# Substitutions in a minibinder against flavin reductase

The target is a flavin reductase from Actinomycetes.

Target sequence: MTTLRDVRDTRVLRDAYGCFPSGVAAVCGLVDGSPVGMAVSSFTSVSLTPALVSVCLRNSSATWDRLSRLPRLGVSVLAEHQDGVCRQLSRGGPDGRFHGLGWRRSDAGAVFVGGAAAWFDCSVFALLPGGDHTVALLEVHGLSRDQDRSPLVFHGGLFRRLAPGAEVGRAAEAGRG

Starting binder sequence: DEVLDINDIKDPQDRASFLRMRKQVAQLEKIWGKDSEPAKRQARFFRLFYRFAKKGEDFLGYVLR

Predicted structure:
């Protein structure tokens, strides 16, 4: 272990945070009949009972401000070829974010990105302060997954893919206490 | 019962969080109604945050212990 670095440089922080590989999730909903969405790399499972996941959203995000007013949000775990979806949700203007994207909605207004690896139909359970972000706990009401889809990975500031056929061992079954 | 007054909070980041949480409570009340569990749960977190913020204590560190 080398000498610890000062945390006051946000670039140093972001580089260190990027050492932890993550997935990419799209958080989406309907605003006045139109899809609105944003991509995050902060998706985490939280609880089985109740079924909770979390995402972290910048407090300055205009997109999150719009989404946080909605009764339902769809969370889509992006698949390995969907780095373009992530970029489009991060950079598109209001008129272009969902242009050319396959998407579906639930009756309650959750929006799901087509071709993803998993989908969660959620509502806000609680919103907690996390410095310059909000930690959103989301209650899961329904889910679907596509076991044949490999996830998009974010690591070292880059979009990556899992290597094909590179399983190295089976995790213990989900009996963790 | 407890009056929530932003002027009791000194730390600028805590003051910003106070305003944001007040808005979040109002938004959930608009969506689900004031007596709904999501709105009441958020209001309880807001009151708890306020009590720590006016004392200068770390709310998030306390809840996560």
């Amino acid at each position: 272990m080398t000498t610890l670095r000062d945390v006051r440089d946000t670039r140093v922080l972001r580089d260190a945070y990027g050492c932890f590989p993550s997935g990419v999730a799209a958080v989406c909903g309907l605003v006045d009949g139109s899809p609105v969405g944003m991509a995050v790399s902060s998706f985490t499972s939280v609880s089985l009972t109740p079924a909770l996941v979390s995402v972290c959203l910048r407090n300055s995000s205009a997109t999150w401000d719009r989404l946080s007013r909605l009764p339902r949000l769809g969370v889509s775990v992006l698949a390995e070829h969907q780095d373009g979806v992530c970029r489009q949700l991060s950079r598109g203007g209001p008129d272009g974010r969902f242009h050319g994207l396959g998407w579906r909605r639930s009756d309650a207004g959750a929006v799901f990105v087509g071709g993803a690896a998993a989908w969660f139909d959620c509502s806000v359970f609680a919103l907690l302060p996390g410095g310059d972000h909000t930690v959103a706990l989301l209650e899961v009401h329904g889910l679907s997954r596509d076991q044949d889809r490999s996830p998009l990975v974010f690591h070292g500031g880059l979009f990556r893919r899992l290597a094909p056929g590179a399983e190295v061992g089976r995790a213990a079954e989900a009996g963790r206490g | 019962d407890e009056v929530l007054d932003i002027n009791d909070i000194k730390d600028p980041q805590d003051r910003a969080s106070f305003l944001r949480m007040r808005k979040q409570v109002a938004q959930l009340e608009k969506i689900w109604g004031k007596d709904s569990e999501p709105a009441k749960r958020q209001a309880r977190f807001f009151r708890l945050f306020y009590r720590f913020a006016k004392k200068g204590e770390d709310f998030l560190g306390y809840v996560l212990r």

All structures and binding effects described here are computed rather than measured.

## The first helix and target Pro71

Variant 1. The starting binder is the initial template, meaning the best design so far. Is Trp32→Tyr in this binder favourable or unfavourable for binding?

Result: Favourable, by prediction. Binder Trp32, in the first helix, packs against target Pro71. Tyrosine keeps that contact, adds packing on target Ser123, and hydrogen-bonds to the backbone of target Pro71 and Val124. Its hydroxyl can both donate and accept hydrogen bonds, which probably suits this exposed backbone. Tyr32 enters the template.

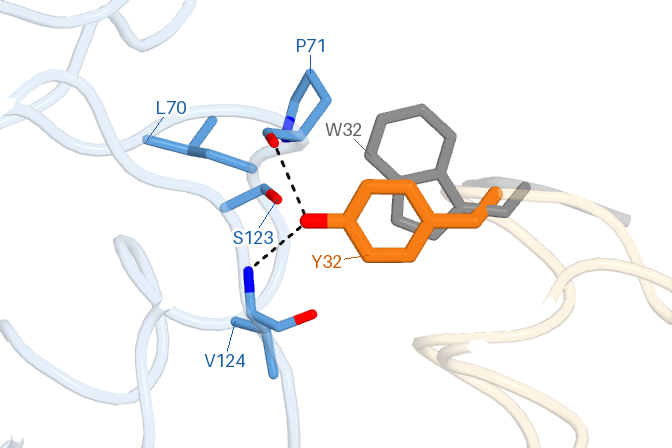
Trp32→Tyr beside target Leu70, Pro71, Ser123 and Val124, with the old side chain gray, the new one orange and target residues blue. In every panel, a dashed line is a polar contact in that particular model; the text goes by what most predictions agree on, which may be fewer bonds.

Variant 2. If Ser17→Ala/Tyr32→Ser/Arg41→Ile were the only difference from the template, would binding remain the same?

Result: No, it is predicted to fall sharply, and the binder cannot be placed reliably. In the template, binder Ser17 only grazes target Pro129, while Arg41, in the second helix, packs on target Phe125 and hydrogen-bonds to its backbone. Isoleucine cannot make that side-chain bond, and serine is probably too short to replace Tyr32. Either loss could matter.

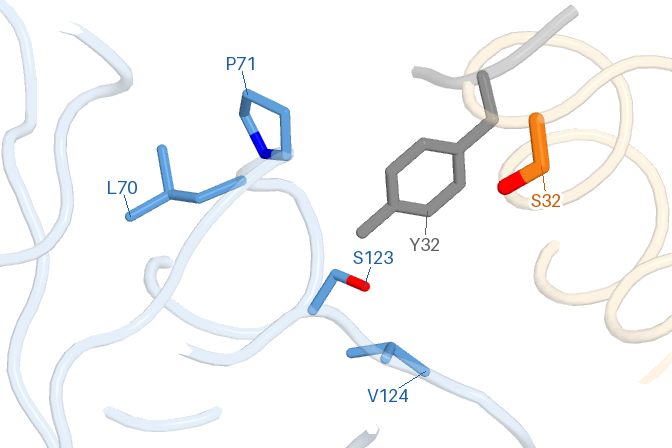
Tyr32→Ser near target Leu70, Pro71, Ser123 and Val124.

Variant 3. If the binder carried Gln24→Tyr/Leu28→Phe/Ile31→Thr/Phe45→Tyr, would it bind more strongly?

Result: Yes, modelled binding strengthens. Binder Gln24 packs on target Leu127; Tyr24 does too, but also packs on target Thr134 and hydrogen-bonds to Trp64 and Thr134. Binder Leu28 rests on target Val124, whereas Phe28 covers the strand from Val124 to Leu127. Binder Thr31 gives up isoleucine's packing on target Arg69 and Leu70, keeps Pro71, and bonds to the Arg69 backbone. Binder Tyr45, like the phenylalanine, lies on target Ala126 and Leu128.

Nearby, binder Gln27 gains a hydrogen bond to target Ser68 and packing on Arg69, while Tyr32 loses its Ser123 packing and Val124 bond. The longer reach of the new rings at 24 and 28 is a plausible benefit, though no substitution is tested alone. All four join the template.

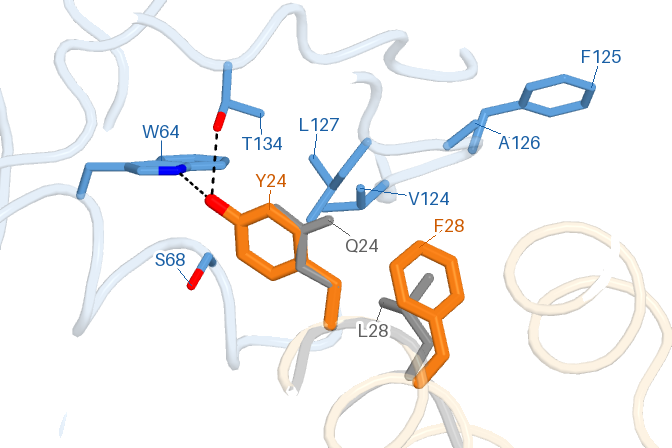
Gln24→Tyr and Leu28→Phe with target Trp64, Ser68, Val124 to Leu127, and Thr134.

## The binder's N-terminus and the rim at target Pro129

Variant 4. Could you say whether Asp1→Met is a favourable change for binding?

Result: It is predicted to be neutral. Binder position 1 lies in a terminal loop, and neither residue makes lasting contact with the target, which probably explains why losing the charge matters little. The bond from binder Tyr32 to target Val124 reappears without an evident benefit. The template keeps Asp1.

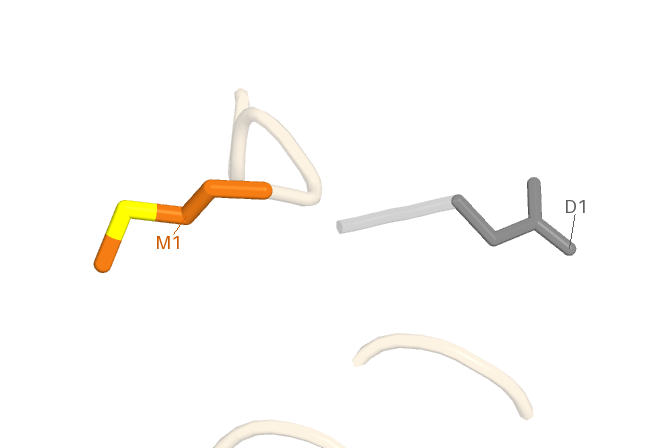
Asp1→Met, with the old binder laid onto the new pose and no target residue close enough to draw.

Variant 5. State whether Phe49→Val helps or harms binding.

Result: Neither; it looks neutral in the prediction. Phenylalanine and valine both pack on target Pro129 from the binder's second helix, so a smaller hydrophobic group seems sufficient. The Tyr32 bond to target Val124 returns here too, suggesting that it comes and goes easily. Phe49 stays.

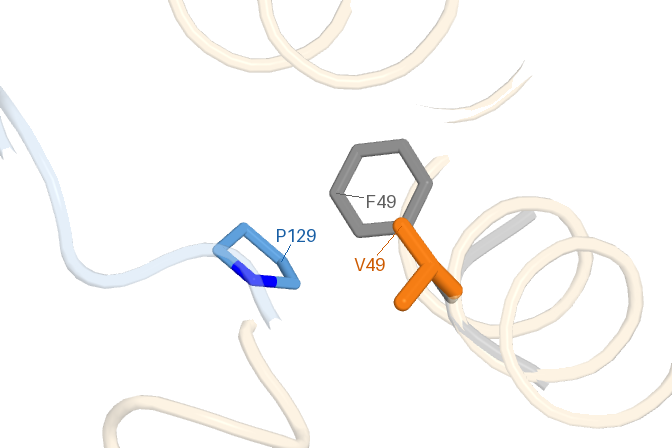
Phe49→Val beside target Pro129.

Variant 6. With Ser17→Asp as the only difference from the template, would binding remain the same?

Result: Yes, computed binding is about the same. Aspartate packs on target Pro129, which serine only brushes, and binder Tyr32 again bonds to target Val124. A charge seems tolerable at this edge of the interface, but the extra contact brings no clear gain. The template is unchanged.

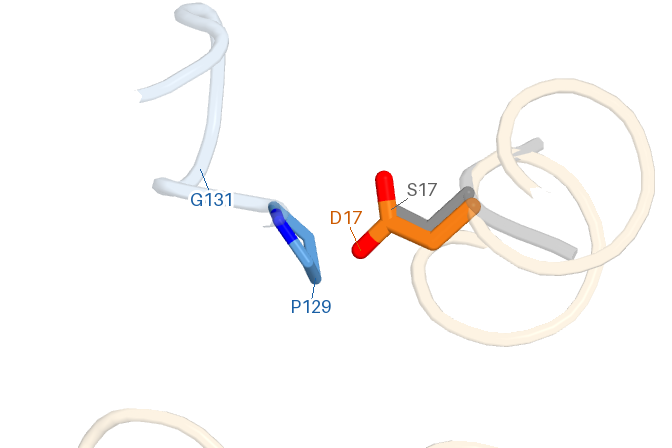
Ser17→Asp near target Pro129 and Gly131.

Variant 7. Would a binder carrying Ser17→Pro/Gln42→Met/Phe49→Glu hold the target more tightly?

Result: No, it is expected to bind far more weakly, and no dependable complex emerges. Binder Gln42 packs on target Leu127 and hydrogen-bonds to its backbone, a bond methionine cannot reproduce. Proline may disturb the binder's first helix, and Glu49 puts a charge where a nonpolar group meets target Pro129. These possible causes cannot be separated.

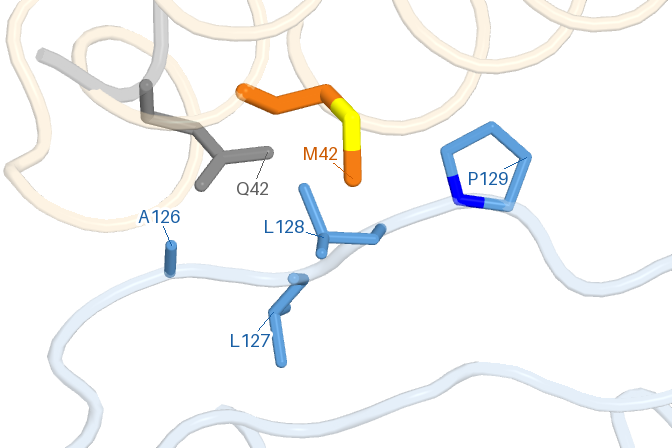
Gln42→Met alongside target Ala126, Leu127, Leu128 and Pro129.

## The surface around target Trp64 and Thr134

Variant 8. Is Asp1→Met/Ser17→Asp/Tyr24→Asn/Arg65→Gln a favourable change?

Result: No, the prediction is unfavourable. Binder Asn24 still packs on target Leu127 but loses tyrosine's bond to Trp64 and all its contact with Thr134. Binder Gln27 also loses its bond to target Ser68, and Phe28 its packing on target Phe125. Met1 and Asp17, which again rests on target Pro129, are each neutral alone, and binder position 65 has no stable target contact either way. The shorter side chain at 24 is therefore the likeliest cause, and the template stands.

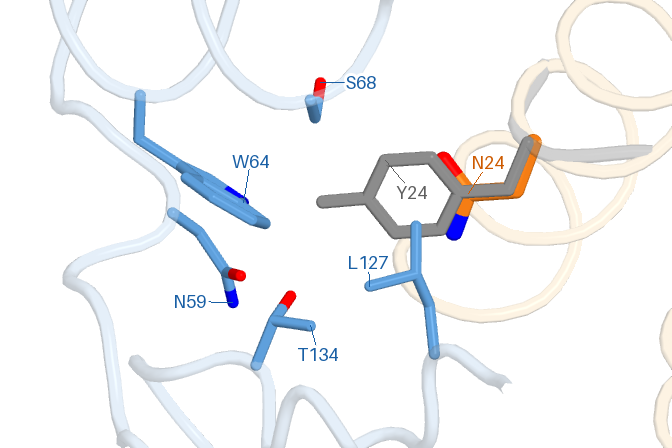
Tyr24→Asn with target Asn59, Trp64, Ser68, Leu127 and Thr134.

Variant 9. Is Met21→Phe/Tyr24→Gln/Thr31→Tyr/Gly61→Ala favourable or unfavourable?

Result: Strongly unfavourable, according to the model. Binder Gln24 retains only the packing on target Leu127, and the Gln27 bond to target Ser68 and Phe28 contact with target Phe125 vanish again. Binder Tyr31 packs on target Arg69 and Pro71 but lacks threonine's backbone bond. Binder Phe21 sits on target Pro129 as methionine does, and position 61 stays clear of the target. The lost hydrogen bonds at 24 and 31 may both contribute. Nothing is carried forward.

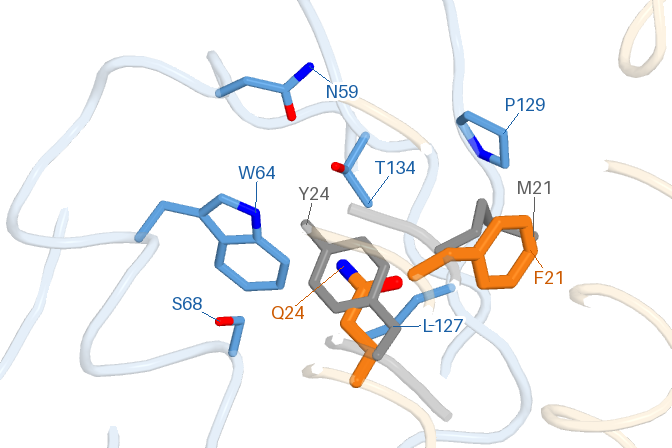
Tyr24→Gln and Met21→Phe with target Asn59, Trp64, Ser68, Leu127, Pro129 and Thr134.

Variant 10. If only Ala16→Lys/Tyr24→Gln/Tyr32→Trp distinguished the binder from the template, would binding hold steady?

Result: No, a large decrease is predicted. Binder position 16 makes no persistent target contact as either residue. Binder Trp32 packs on target Pro71, where the template's Tyr32 makes only light contact. Gln24 again misses target Trp64 and Thr134, binder Gln27 loses its bond to target Ser68, and Phe28 leaves target Phe125 and Ala126. Similar losses accompany each shortening of residue 24, suggesting that the tyrosine also helps seat its neighbours. The template remains as it is.

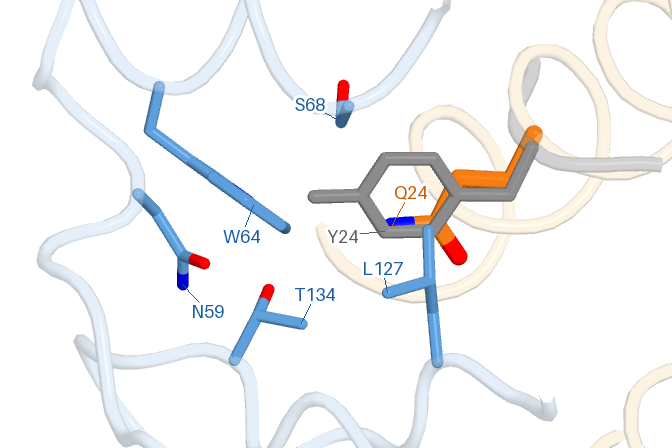
Tyr24→Gln near target Asn59, Trp64, Ser68, Leu127 and Thr134.

## Both helices along the target strand

Variant 11. If the binder carried Arg41→Met/Gln42→Asp/Tyr45→His, would binding get stronger?

Result: No, predicted binding weakens greatly, and the binder's placement becomes uncertain. In the template, Arg41 and Gln42 bond to the backbone of target Phe125 and Leu127. Neither methionine nor ionized aspartate offers a comparable hydrogen-bond donor, and histidine may suit nonpolar target Ala126 and Leu128 less well than tyrosine. The second helix probably loses its hold on the strand, though no single substitution can be blamed.

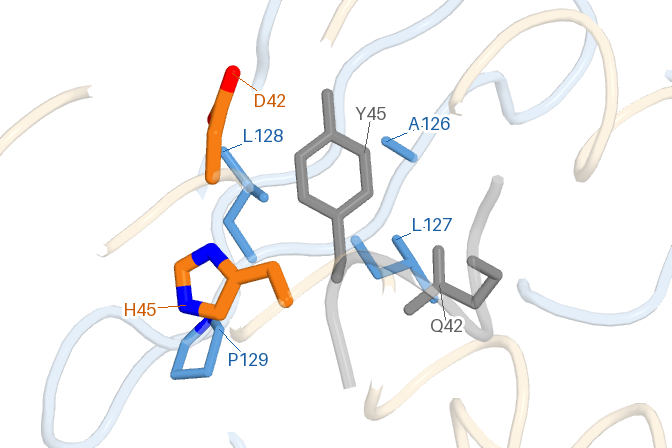
Tyr45→His and Gln42→Asp along target Ala126 to Pro129.

Variant 12. Would you call Ser17→Asp/Pro38→Ala/Tyr45→Leu a favourable change?

Result: Yes, it is computed to be favourable. Binder Asp17 skims target Pro129 and Gly131. Binder Ala38 lightly touches target Val124 and Phe125, where proline has no regular contact. Binder Leu45 keeps the packing on target Leu128 but not Ala126, and Tyr32 regains its Ser123 packing and Val124 bond.

These contacts do not fully explain the gain. Asp17 is neutral alone, so one possibility is that alanine and leucine let the second helix settle better against the strand. All three substitutions pass into the template.

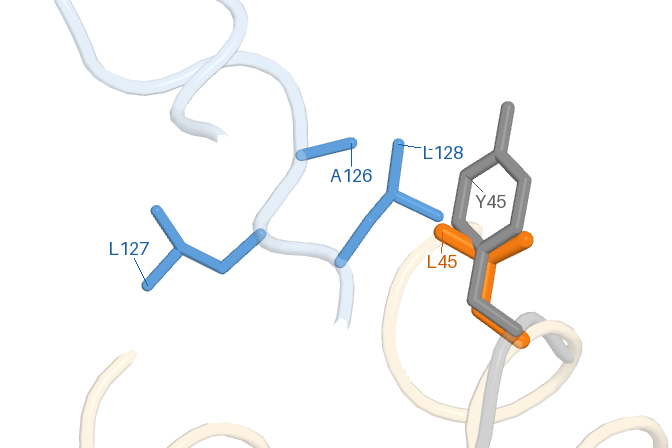
Tyr45→Leu beside target Ala126, Leu127 and Leu128.

Variant 13. State whether Tyr24→Phe/Gln27→Val/Tyr32→Arg is favourable or unfavourable.

Result: The prediction is very unfavourable. Binder Phe24 still packs on target Leu127 and Thr134 but has no hydroxyl for hydrogen bonding. Binder Val27 packs on target Arg69 without glutamine's bonds to Ser68 and Arg69. Binder Arg32 keeps the bond to the target Val124 backbone but loses Pro71 and Ser123. Binder Thr31 also parts from target Arg69 and Pro71, and Phe28 from target Ala126. The remaining packing apparently cannot offset these combined losses, and the template is retained.

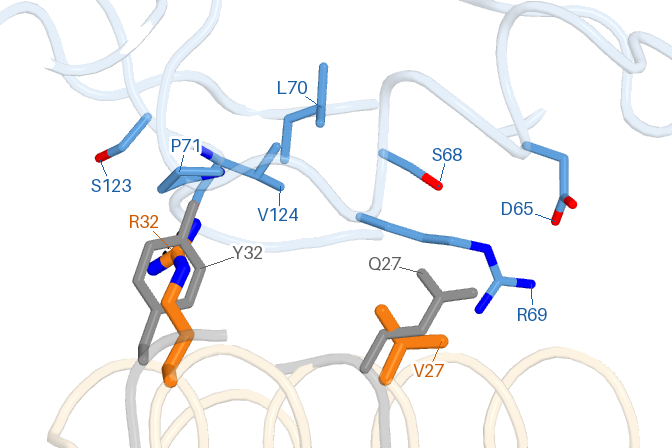
Tyr32→Arg and Gln27→Val with target Asp65, Ser68 to Pro71, Ser123 and Val124.

Variant 14. If Arg41→Phe were the sole change, would binding remain the same?

Result: No, it is expected to drop steeply. Binder Phe41 packs on target Ala126 as well as Phe125, but cannot make arginine's bond to the Phe125 backbone. Binder Tyr32 also loses its bond to target Pro71. Wider nonpolar contact seems a poor substitute for a donor at this strand edge. Arg41 stays.

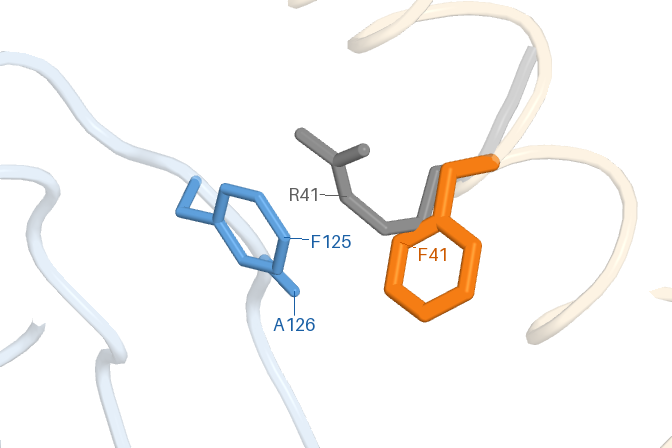
Arg41→Phe against target Phe125 and Ala126.

Variant 15. Would Arg41→Gln strengthen the binder's hold on the target?

Result: No, modelled binding weakens, though less than with phenylalanine. Binder Gln41 preserves both the packing on target Phe125 and the backbone bond, so its own contacts do not explain the drop. Binder Tyr32 again loses its bond to target Pro71, hinting that arginine's length or charge helps organize this region. The template keeps Arg41.

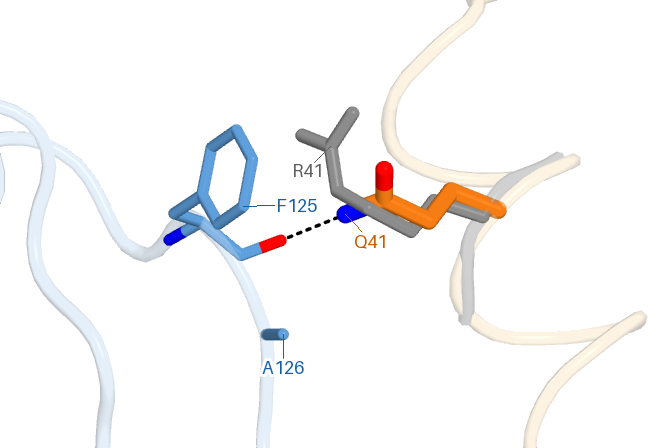
Arg41→Gln against target Phe125 and Ala126.

## What this target wants from a binder

The best design overall is variant 12, which is predicted to bind far better than the starting binder, in a confidently modelled complex. It differs from the start by Ser17→Asp/Gln24→Tyr/Leu28→Phe/Ile31→Thr/Trp32→Tyr/Pro38→Ala/Phe45→Leu.

Final binder sequence: DEVLDINDIKDPQDRADFLRMRKYVAQFEKTYGKDSEAAKRQARLFRLFYRFAKKGEDFLGYVLR

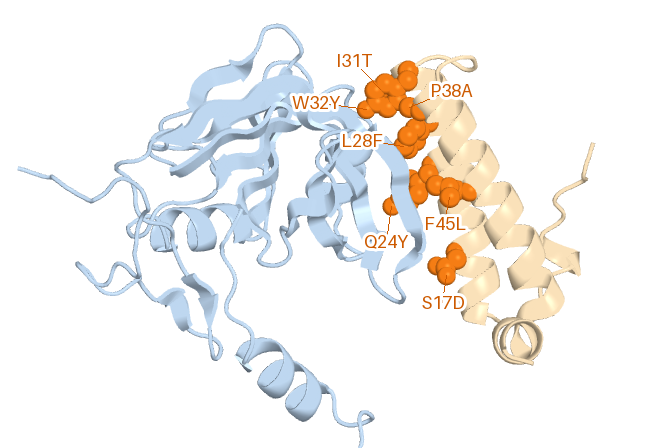
The whole final complex, with the target pale blue, the binder pale orange and side chains that differ from the start as orange spheres.

The predictions favor two helices that cover the target strand from Ser123 to Leu128 while hydrogen-bonding to its backbone. The clearest preferences, from single substitutions, are binder Tyr32 by target Pro71 and Val124, and binder Arg41 at target Phe125. Combined substitutions point to Tyr24 reaching target Trp64 and Thr134, Phe28 lying along the strand, and polar Gln27, Thr31 and Gln42 bonding near target Ser68, Arg69 and Leu127.

Nonpolar binder residues at 21, 45 and 49 cover target Leu128 and Pro129, and the latter two need not be aromatic. Binder Arg20 on target Asn59 and the salt bridge from binder Lys23 to target Asp65 persist but are untested. Binder positions 1 and 17 tolerate some change.

The predictions argue against replacing Arg41, shortening residue 24, or trading the interface's hydrogen-bonding side chains for purely hydrophobic ones. Proline at 17 and negative charge at 42 or 49 also merit caution, although each appears only alongside other substitutions.